# Designing a minibinder for a polysaccharide deacetylase

The target is a polysaccharide deacetylase family protein from the Rhizobium/Agrobacterium group.

Target sequence: MTDMTSWEPLRRELDRWQAAGRVARFWLRDDDAIEPTPDLERLLALTGESKVPLTLAVIPGLTGEALAARLAAEAGVTVAVHGWSHSNHAGPERKKQELGSDRPAEIVLGELGDGFRLLQRLHPARFLPLLVPPWNRIGATLIPALPDLGFAALSVYGRARQGGPI

Starting binder: MSDIAEEAVNFLKDLKEKNGDKVVLASEYQGPMINGKSPDPLGEMKHKRKDKNGKSKTATVSFAYKIEDGKIRDTEIFSLSLKEDR

Backbone model:
């Protein structure tokens, strides 16, 4: 590898998938979205002109009507739930995590439910029932409760495990 | 402009143009269906660039799990996540 990461290794892997008859599905996501910014406007222009769908992982406790108004006319944009406040609640000896066992599960799930309902209300035409945990970490004991809150999907790092984080 | 957001968008656009129906750019109602299983070595790949102001931005290929009936469904999806550093 040079000092800059090349897209070629990913392209080669996808060539192997296609030679094997597999369909590769891509999901472009921009994390930590709260409000319109110059960088967000540039991304919206790029994806709109290229007709590449875009998902914004929006922080419910920090967002508001400004983002909702900005996205109302965008055809290729969807909104996913990015925790509640993106606050670190992990103890000093652990990796950063908002959605862990550092607080009672009822409190964490309550915040996630609030965030789900808020973003569904603000973005009714483009809302995805998908949780994207801050720092890509979520306590395993919380995951079985996510469907009861309305979530249909969870985005985390790593490979799927049977019986793992769901 | 040589930023990672433009690189990622152009990568996906070119990939779709080249491969047609063998590449799907996800925009479905329940969002991207992301398989928790991924072929090695594409479990996680990071593409980091600095912009003209020296600020780092990263595109990460990652995975999302779809939850059905309280269980993770196995799908073959790549999530490409853009994150700006300050």
């Amino acid at each position: 590898m040079t000092d800059m990461t090349s897209w070629e290794p990913l392209r080669r892997e996808l060539d192997r998938w296609q030679a094997a008859g597999r369909v590769a599905r891509f999901w472009l996501r921009d994390d930590d979205a709260i409000e319109p910014t110059p960088d967000l406007e540039r991304l919206l222009a790029l994806t709109g002109e290229s007709k590449v769908p875009l998902t914004l992982a929006v922080i419910p406790g920090l967002t508001g009507e400004a983002l909702a108004a900005r996205l109302a006319a965008e055809a290729g944009v969807t909104v996913a739930v990015h925790g509640w406040s993106h606050s670190n609640h992990a103890g000093p000896e652990r990796k950063k995590q908002e959605l862990g066992s550092d607080r009672p599960a009822e409190i964490v799930l309550g915040e996630l439910g609030d965030g789900f309902r808020l973003l569904q209300r603000l973005h009714p035409a483009r809302f995805l029932p998908l949780l994207v945990p801050p720092w890509n970490r979520i306590g395993a004991t919380l995951i079985p409760a996510l469907p009861d809150l309305g979530f249909a999907a969870l985005s985390v790092y790593g490979r799927a495990r049977q019986g793992g984080p769901i | 402009m040589s930023d990672i957001a433009e690189e990622a968008v152009n990568f996906l656009k070119d990939l779709k143009e080249k491969n047609g129906d063998k590449v799907v750019l996800a925009s479905e109602y329940q969002g991207p269906m992301i398989n928790g299983k991924s072929p090695d070595p594409l479990g996680e790949m990071k593409h980091k660039r600095k912009d003209k102001n020296g600020k780092s931005k990263t595109a990460t290929v990652s995975f999302a799990y779809k939850i059905e009936d309280g269980k993770i469904r196995d799908t073959e999806i790549f999530s490409l996540s853009l994150k700006e550093d300050r």

Every structure here is predicted, and every verdict on binding is computed from those structures rather than measured.

## The binder's sheet

Q: What happens with isoleucine in place of the binder's Arg49?

A: Computed binding goes down. Arg49 hydrogen-bonds to the backbone of target Thr5, which isoleucine's hydrocarbon side chain cannot do. Losing that tether may explain why the binder's helix also sheds some packing.

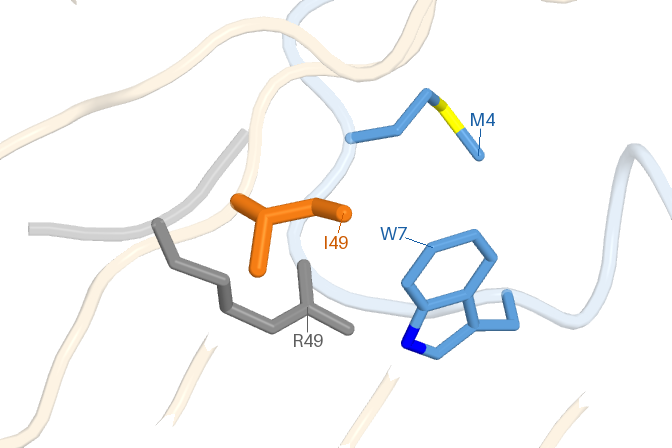
Isoleucine in place of Arg49 near target Met4 and Trp7, with the old side chain gray, the new orange and the target blue. These views use one predicted model apiece and draw its polar contacts as dashes; the text goes by what most predictions agree on, which may be fewer bonds.

Q: What about valine in place of Ala5, lysine in place of Pro39, aspartate in place of Ser62 and isoleucine in place of Leu80?

A: Computed binding holds steady. Ile80 trades target Trp7 for Phe26, one hydrophobic partner for another, and keeps its backbone hydrogen bonds. The other positions engage much as before.

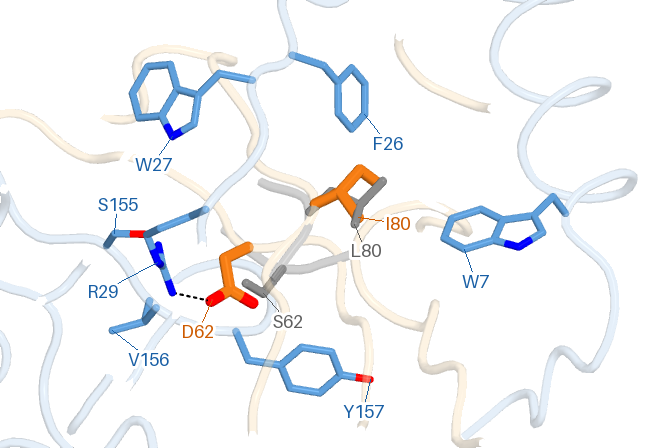
Isoleucine in place of Leu80 and aspartate in place of Ser62, with target Trp7, Phe26 and Tyr157.

Q: Suppose we put tyrosine in place of Leu42, isoleucine in place of Leu80 and isoleucine in place of Glu84?

A: Computed binding goes up, making this the best design so far. Glu84 sits near the like-charged target Asp39, whereas Ile84 packs against Asp30, Asp39 and Leu43. The pose shifts, Tyr42 reaches target Gly158, and Ile80 again meets Phe26. Relieving repulsion plausibly helps, but no change is isolated.

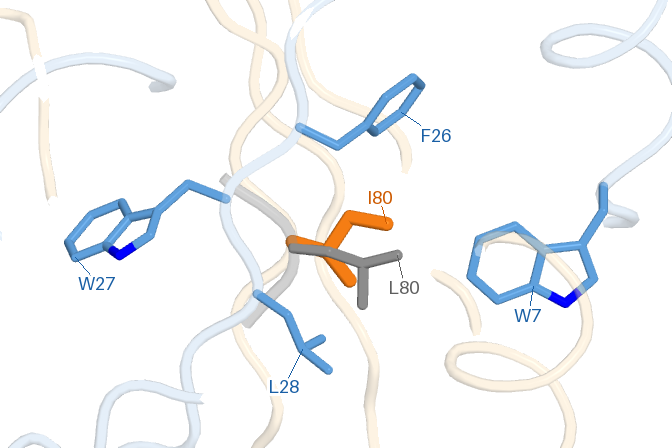
Isoleucine in place of Leu80, with target Trp7, Phe26, Trp27 and Leu28.

## The helix and nearby loops

Q: How does the design fare with methionine in place of Phe11, arginine in place of Leu25 and valine in place of Ile84?

A: Down goes computed binding. Met11, in the helix, lacks the ring's contact with target Phe26, and the shorter Val84 only grazes Asp39. Arg25 still meets target Pro53, but its neighbours lose backbone hydrogen bonds to the target's strand. Any of these could contribute.

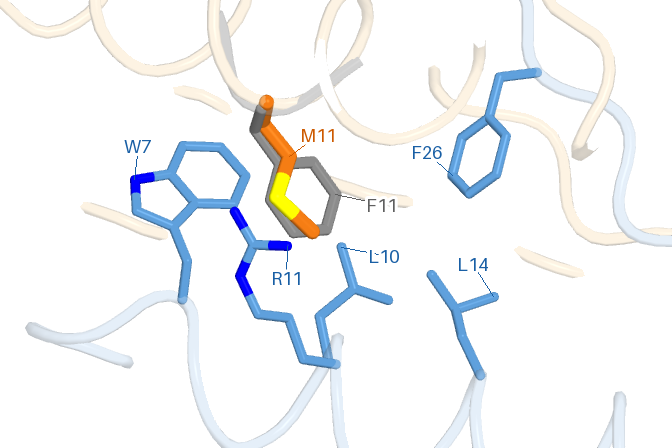
Methionine in place of Phe11, with target Trp7, Leu10, Arg11 and Phe26.

Q: And lysine in place of Leu12, leucine in place of Glu28 and glutamate in place of Lys48?

A: Computed binding goes down sharply, and no reliable arrangement of the complex emerges. Leu12 normally rests on target Phe26, Leu28 and Val52, Glu28 on Leu128, and Lys48 on Asp3. Burying lysine's charge in that first, oily patch is a likely but unproven cause.

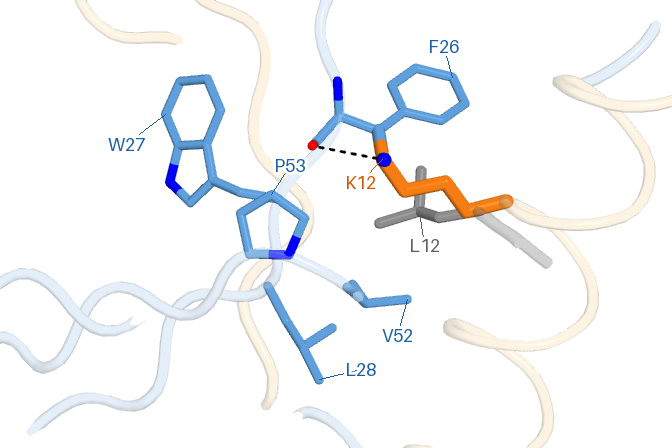
Lysine in place of Leu12, with target Phe26, Leu28 and Val52.

Q: Does leucine in place of Ile34 matter?

A: Computed binding stays about level. This loop residue gives up a broad patch around target Phe151 and retains only Leu154, suggesting that the patch contributes little.

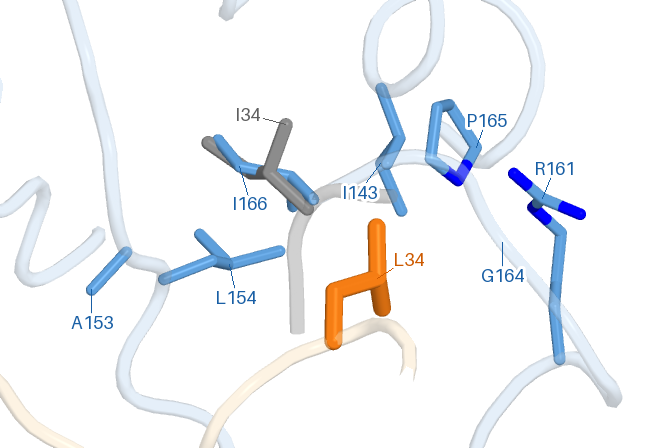
Leucine in place of Ile34, with target Ala153 and Leu154.

Q: What of phenylalanine in place of Tyr29?

A: There is no real change in computed binding. Either ring in this loop lies against target Trp27, Leu130 and Ser155, so the hydroxyl seems dispensable.

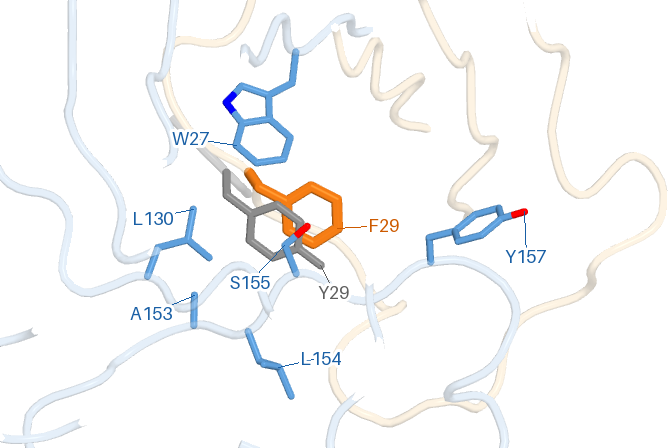
Phenylalanine in place of Tyr29, with target Trp27, Leu130 and Ser155.

## Around the target's Trp7 and Phe26

Q: What follows from valine in place of Leu12, isoleucine in place of Leu25 and asparagine in place of His47?

A: Computed binding goes down a long way. Val12 keeps target Val52 but no longer reaches Phe26 or Leu28. Ile25 adds contact with target Phe26, and Asn47 hydrogen-bonds to the Ser6 backbone. Leucine's reach at 12 may be the key loss, though it is never tested alone.

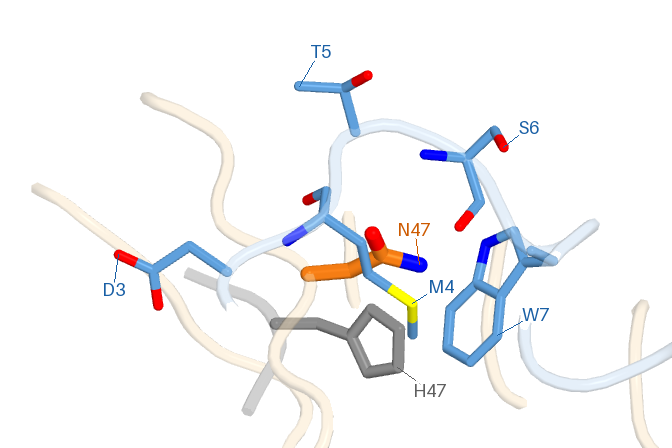
Asparagine in place of His47, with target Met4, Ser6 and Trp7.

Q: Now consider leucine in place of Ala26, isoleucine in place of His47, arginine in place of Ser62 and serine in place of Lys83. What results?

A: Computed binding goes up, and this becomes the best design so far. Leu26 keeps its backbone bond to target Phe26 and adds packing along Arg25, Phe26 and Trp27. Ile47 stays on target Trp7, and Arg62 settles against Asn136 and Tyr157. The extra packing perhaps outweighs Arg62's proximity to target Arg29 and the loss of Lys83's salt bridge to Asp32.

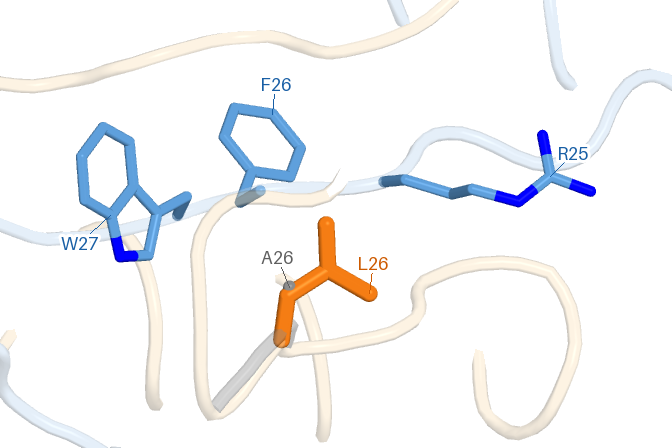
Leucine in place of Ala26, with target Arg25, Phe26 and Trp27.

## The flanks of the paired strands

Q: What about glutamate in place of Lys22, leucine in place of Tyr42, histidine in place of Arg62 and glutamate in place of Ile84?

A: The pose shifts and computed binding goes down. Glu22 loses lysine's hydrogen bonds to target Gln18 and Ala24. Leu42 leaves the target's Tyr157 to Ala160 loop for Trp17, His62 loses Asn136, and Glu84 finds no lasting partner. The cause cannot be narrowed to one change.

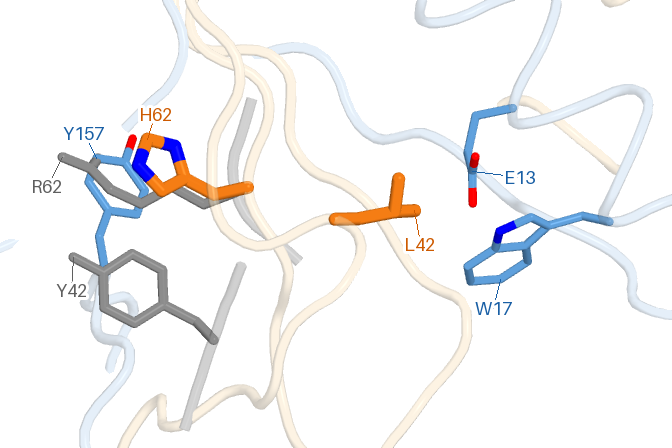
Leucine in place of Tyr42 and histidine in place of Arg62, with target Glu13, Trp17 and Tyr157.

Q: On the present design, what does leucine in place of Ile34 do?

A: Again computed binding hardly moves. Leucine now covers the same patch around target Phe151 as isoleucine, losing a backbone bond to Ala152. Either branched side chain seems acceptable.

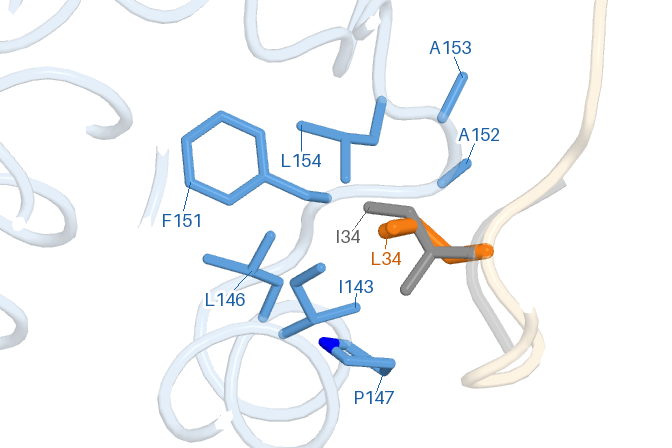
Leucine in place of Ile34, with target Leu146, Phe151 and Leu154.

Q: What if we combine tyrosine in place of Phe11, glutamate in place of Lys22 and glutamate in place of Gly70?

A: This sends computed binding down. Tyr11 keeps target Trp7 and Leu10 but loses Arg11, Leu14 and Phe26, perhaps because its hydroxyl fits poorly among mostly nonpolar neighbours. Glu22 also loses target Gln18, while position 70 remains out of contact.

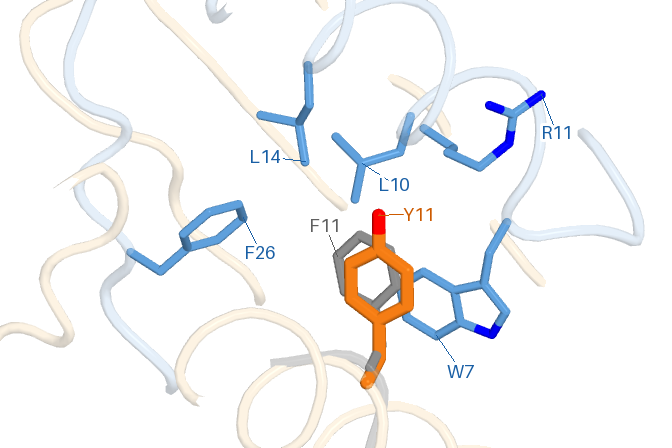
Tyrosine in place of Phe11, with target Trp7, Leu10, Leu14 and Phe26.

Q: And serine in place of Asp3, tyrosine in place of Leu26, valine in place of Met33 and asparagine in place of Pro39?

A: Computed binding goes down here too. Ser3 forfeits a salt bridge to target Arg42, and the bulkier Tyr26 stops packing against Phe26 and Trp27. Val33 and Asn39 let go of target Ala152 and Tyr157 respectively. The losses may add up.

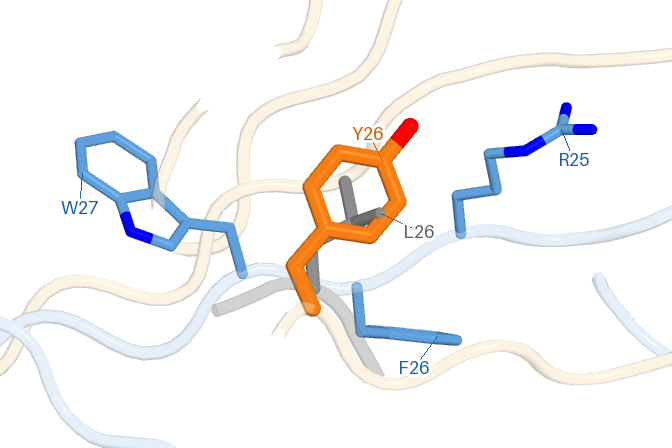
Tyrosine in place of Leu26, with target Arg25, Phe26 and Trp27.

## The target's Tyr157 loop and Trp17 helix

Q: Does methionine in place of Pro39 make a difference?

A: Computed binding is essentially unchanged. Met39 loses proline's contact with target Tyr157, and binder Tyr42 slips off Tyr157 and Gly158. Binder Pro41 picks up Tyr157 and Tyr42 finds Pro165, which may compensate.

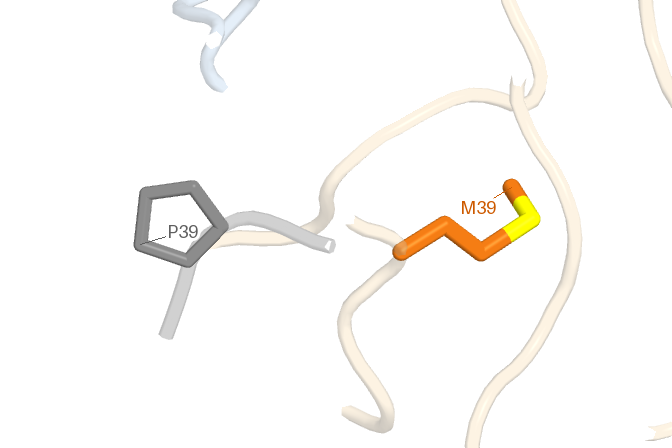
Methionine in place of Pro39, with no target residue near enough to draw.

Q: What comes of isoleucine in place of Tyr29, threonine in place of Tyr42 and lysine in place of Ser81?

A: The answer is that computed binding goes down. Ile29 retains only target Trp27, and Thr42 only Gly158, so the smaller side chains probably cover too little surface. Lys81 gains a salt bridge to target Asp31 but sits near the positive Arg29.

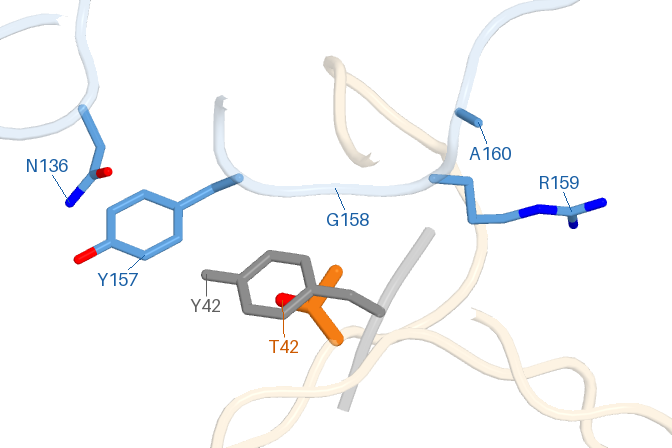
Threonine in place of Tyr42, with target Tyr157, Gly158, Arg159 and Ala160.

Q: What happens with leucine in place of Asp74?

A: Computed binding goes up, and the change is kept. This strand position trades a salt bridge with target Arg22 for packing against Glu13 and Trp17, while its backbone hydrogen-bonds to Glu13 and Arg22. Covering tryptophan's ring is plausibly worth more than the ion pair, although nearby contacts also rearrange.

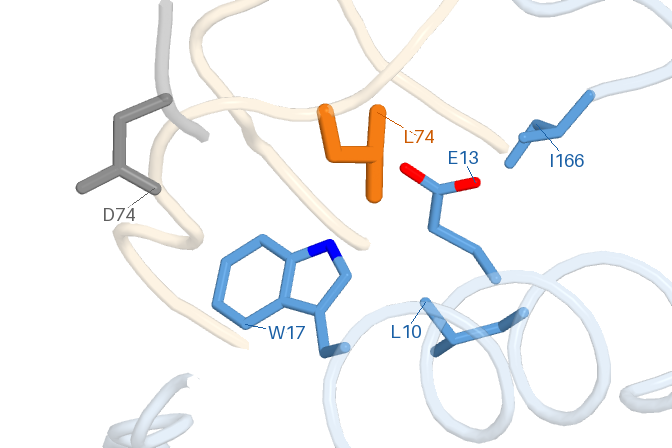
Leucine in place of Asp74, with target Leu10, Glu13 and Trp17.

## What the target wants

That last design is the best overall, with computed binding far above the start and a confidently predicted interface. It carries Leu26, Tyr42, Ile47, Arg62, Leu74, Ile80, Ser83 and Ile84.

Final binder: MSDIAEEAVNFLKDLKEKNGDKVVLLSEYQGPMINGKSPDPYGEMKIKRKDKNGKSKTATVRFAYKIEDGKIRLTEIFSISLSIDR

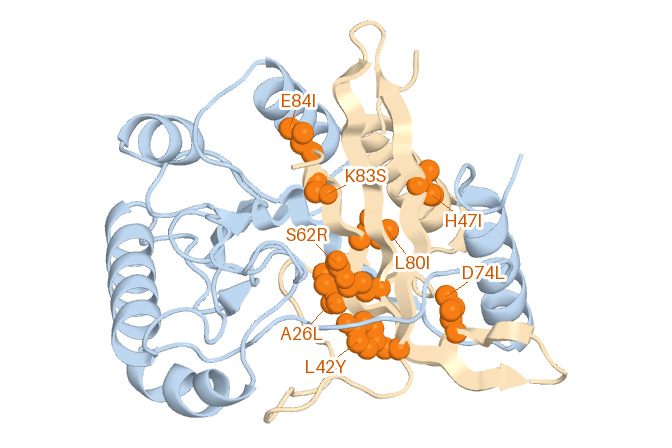
The final complex, with the target pale blue, the binder pale orange and changed side chains as orange spheres.

The predictions favor a hydrophobic core held by backbone pairing: binder positions 24, 26, 80 and 82 hydrogen-bond along the target from Ala24 to Asp31. Phenylalanine at 11 and leucine at 12 and 26 cover target Phe26 and its neighbours, and leucine at 74 covers Trp17, the one gain traced to a single change. Around the edge, the predictions favor aromatic rings at 29 and 42 and an arginine at 49 that can bond to target Thr5. Positions 34 and 39 tolerate the substitutions tried alone.

They disfavor a charged or shorter side chain at 12, methionine or tyrosine at 11, tyrosine at 26, and glutamate at 22 or 84. These warnings all come from combined changes, so each is less certain than a result from one change alone.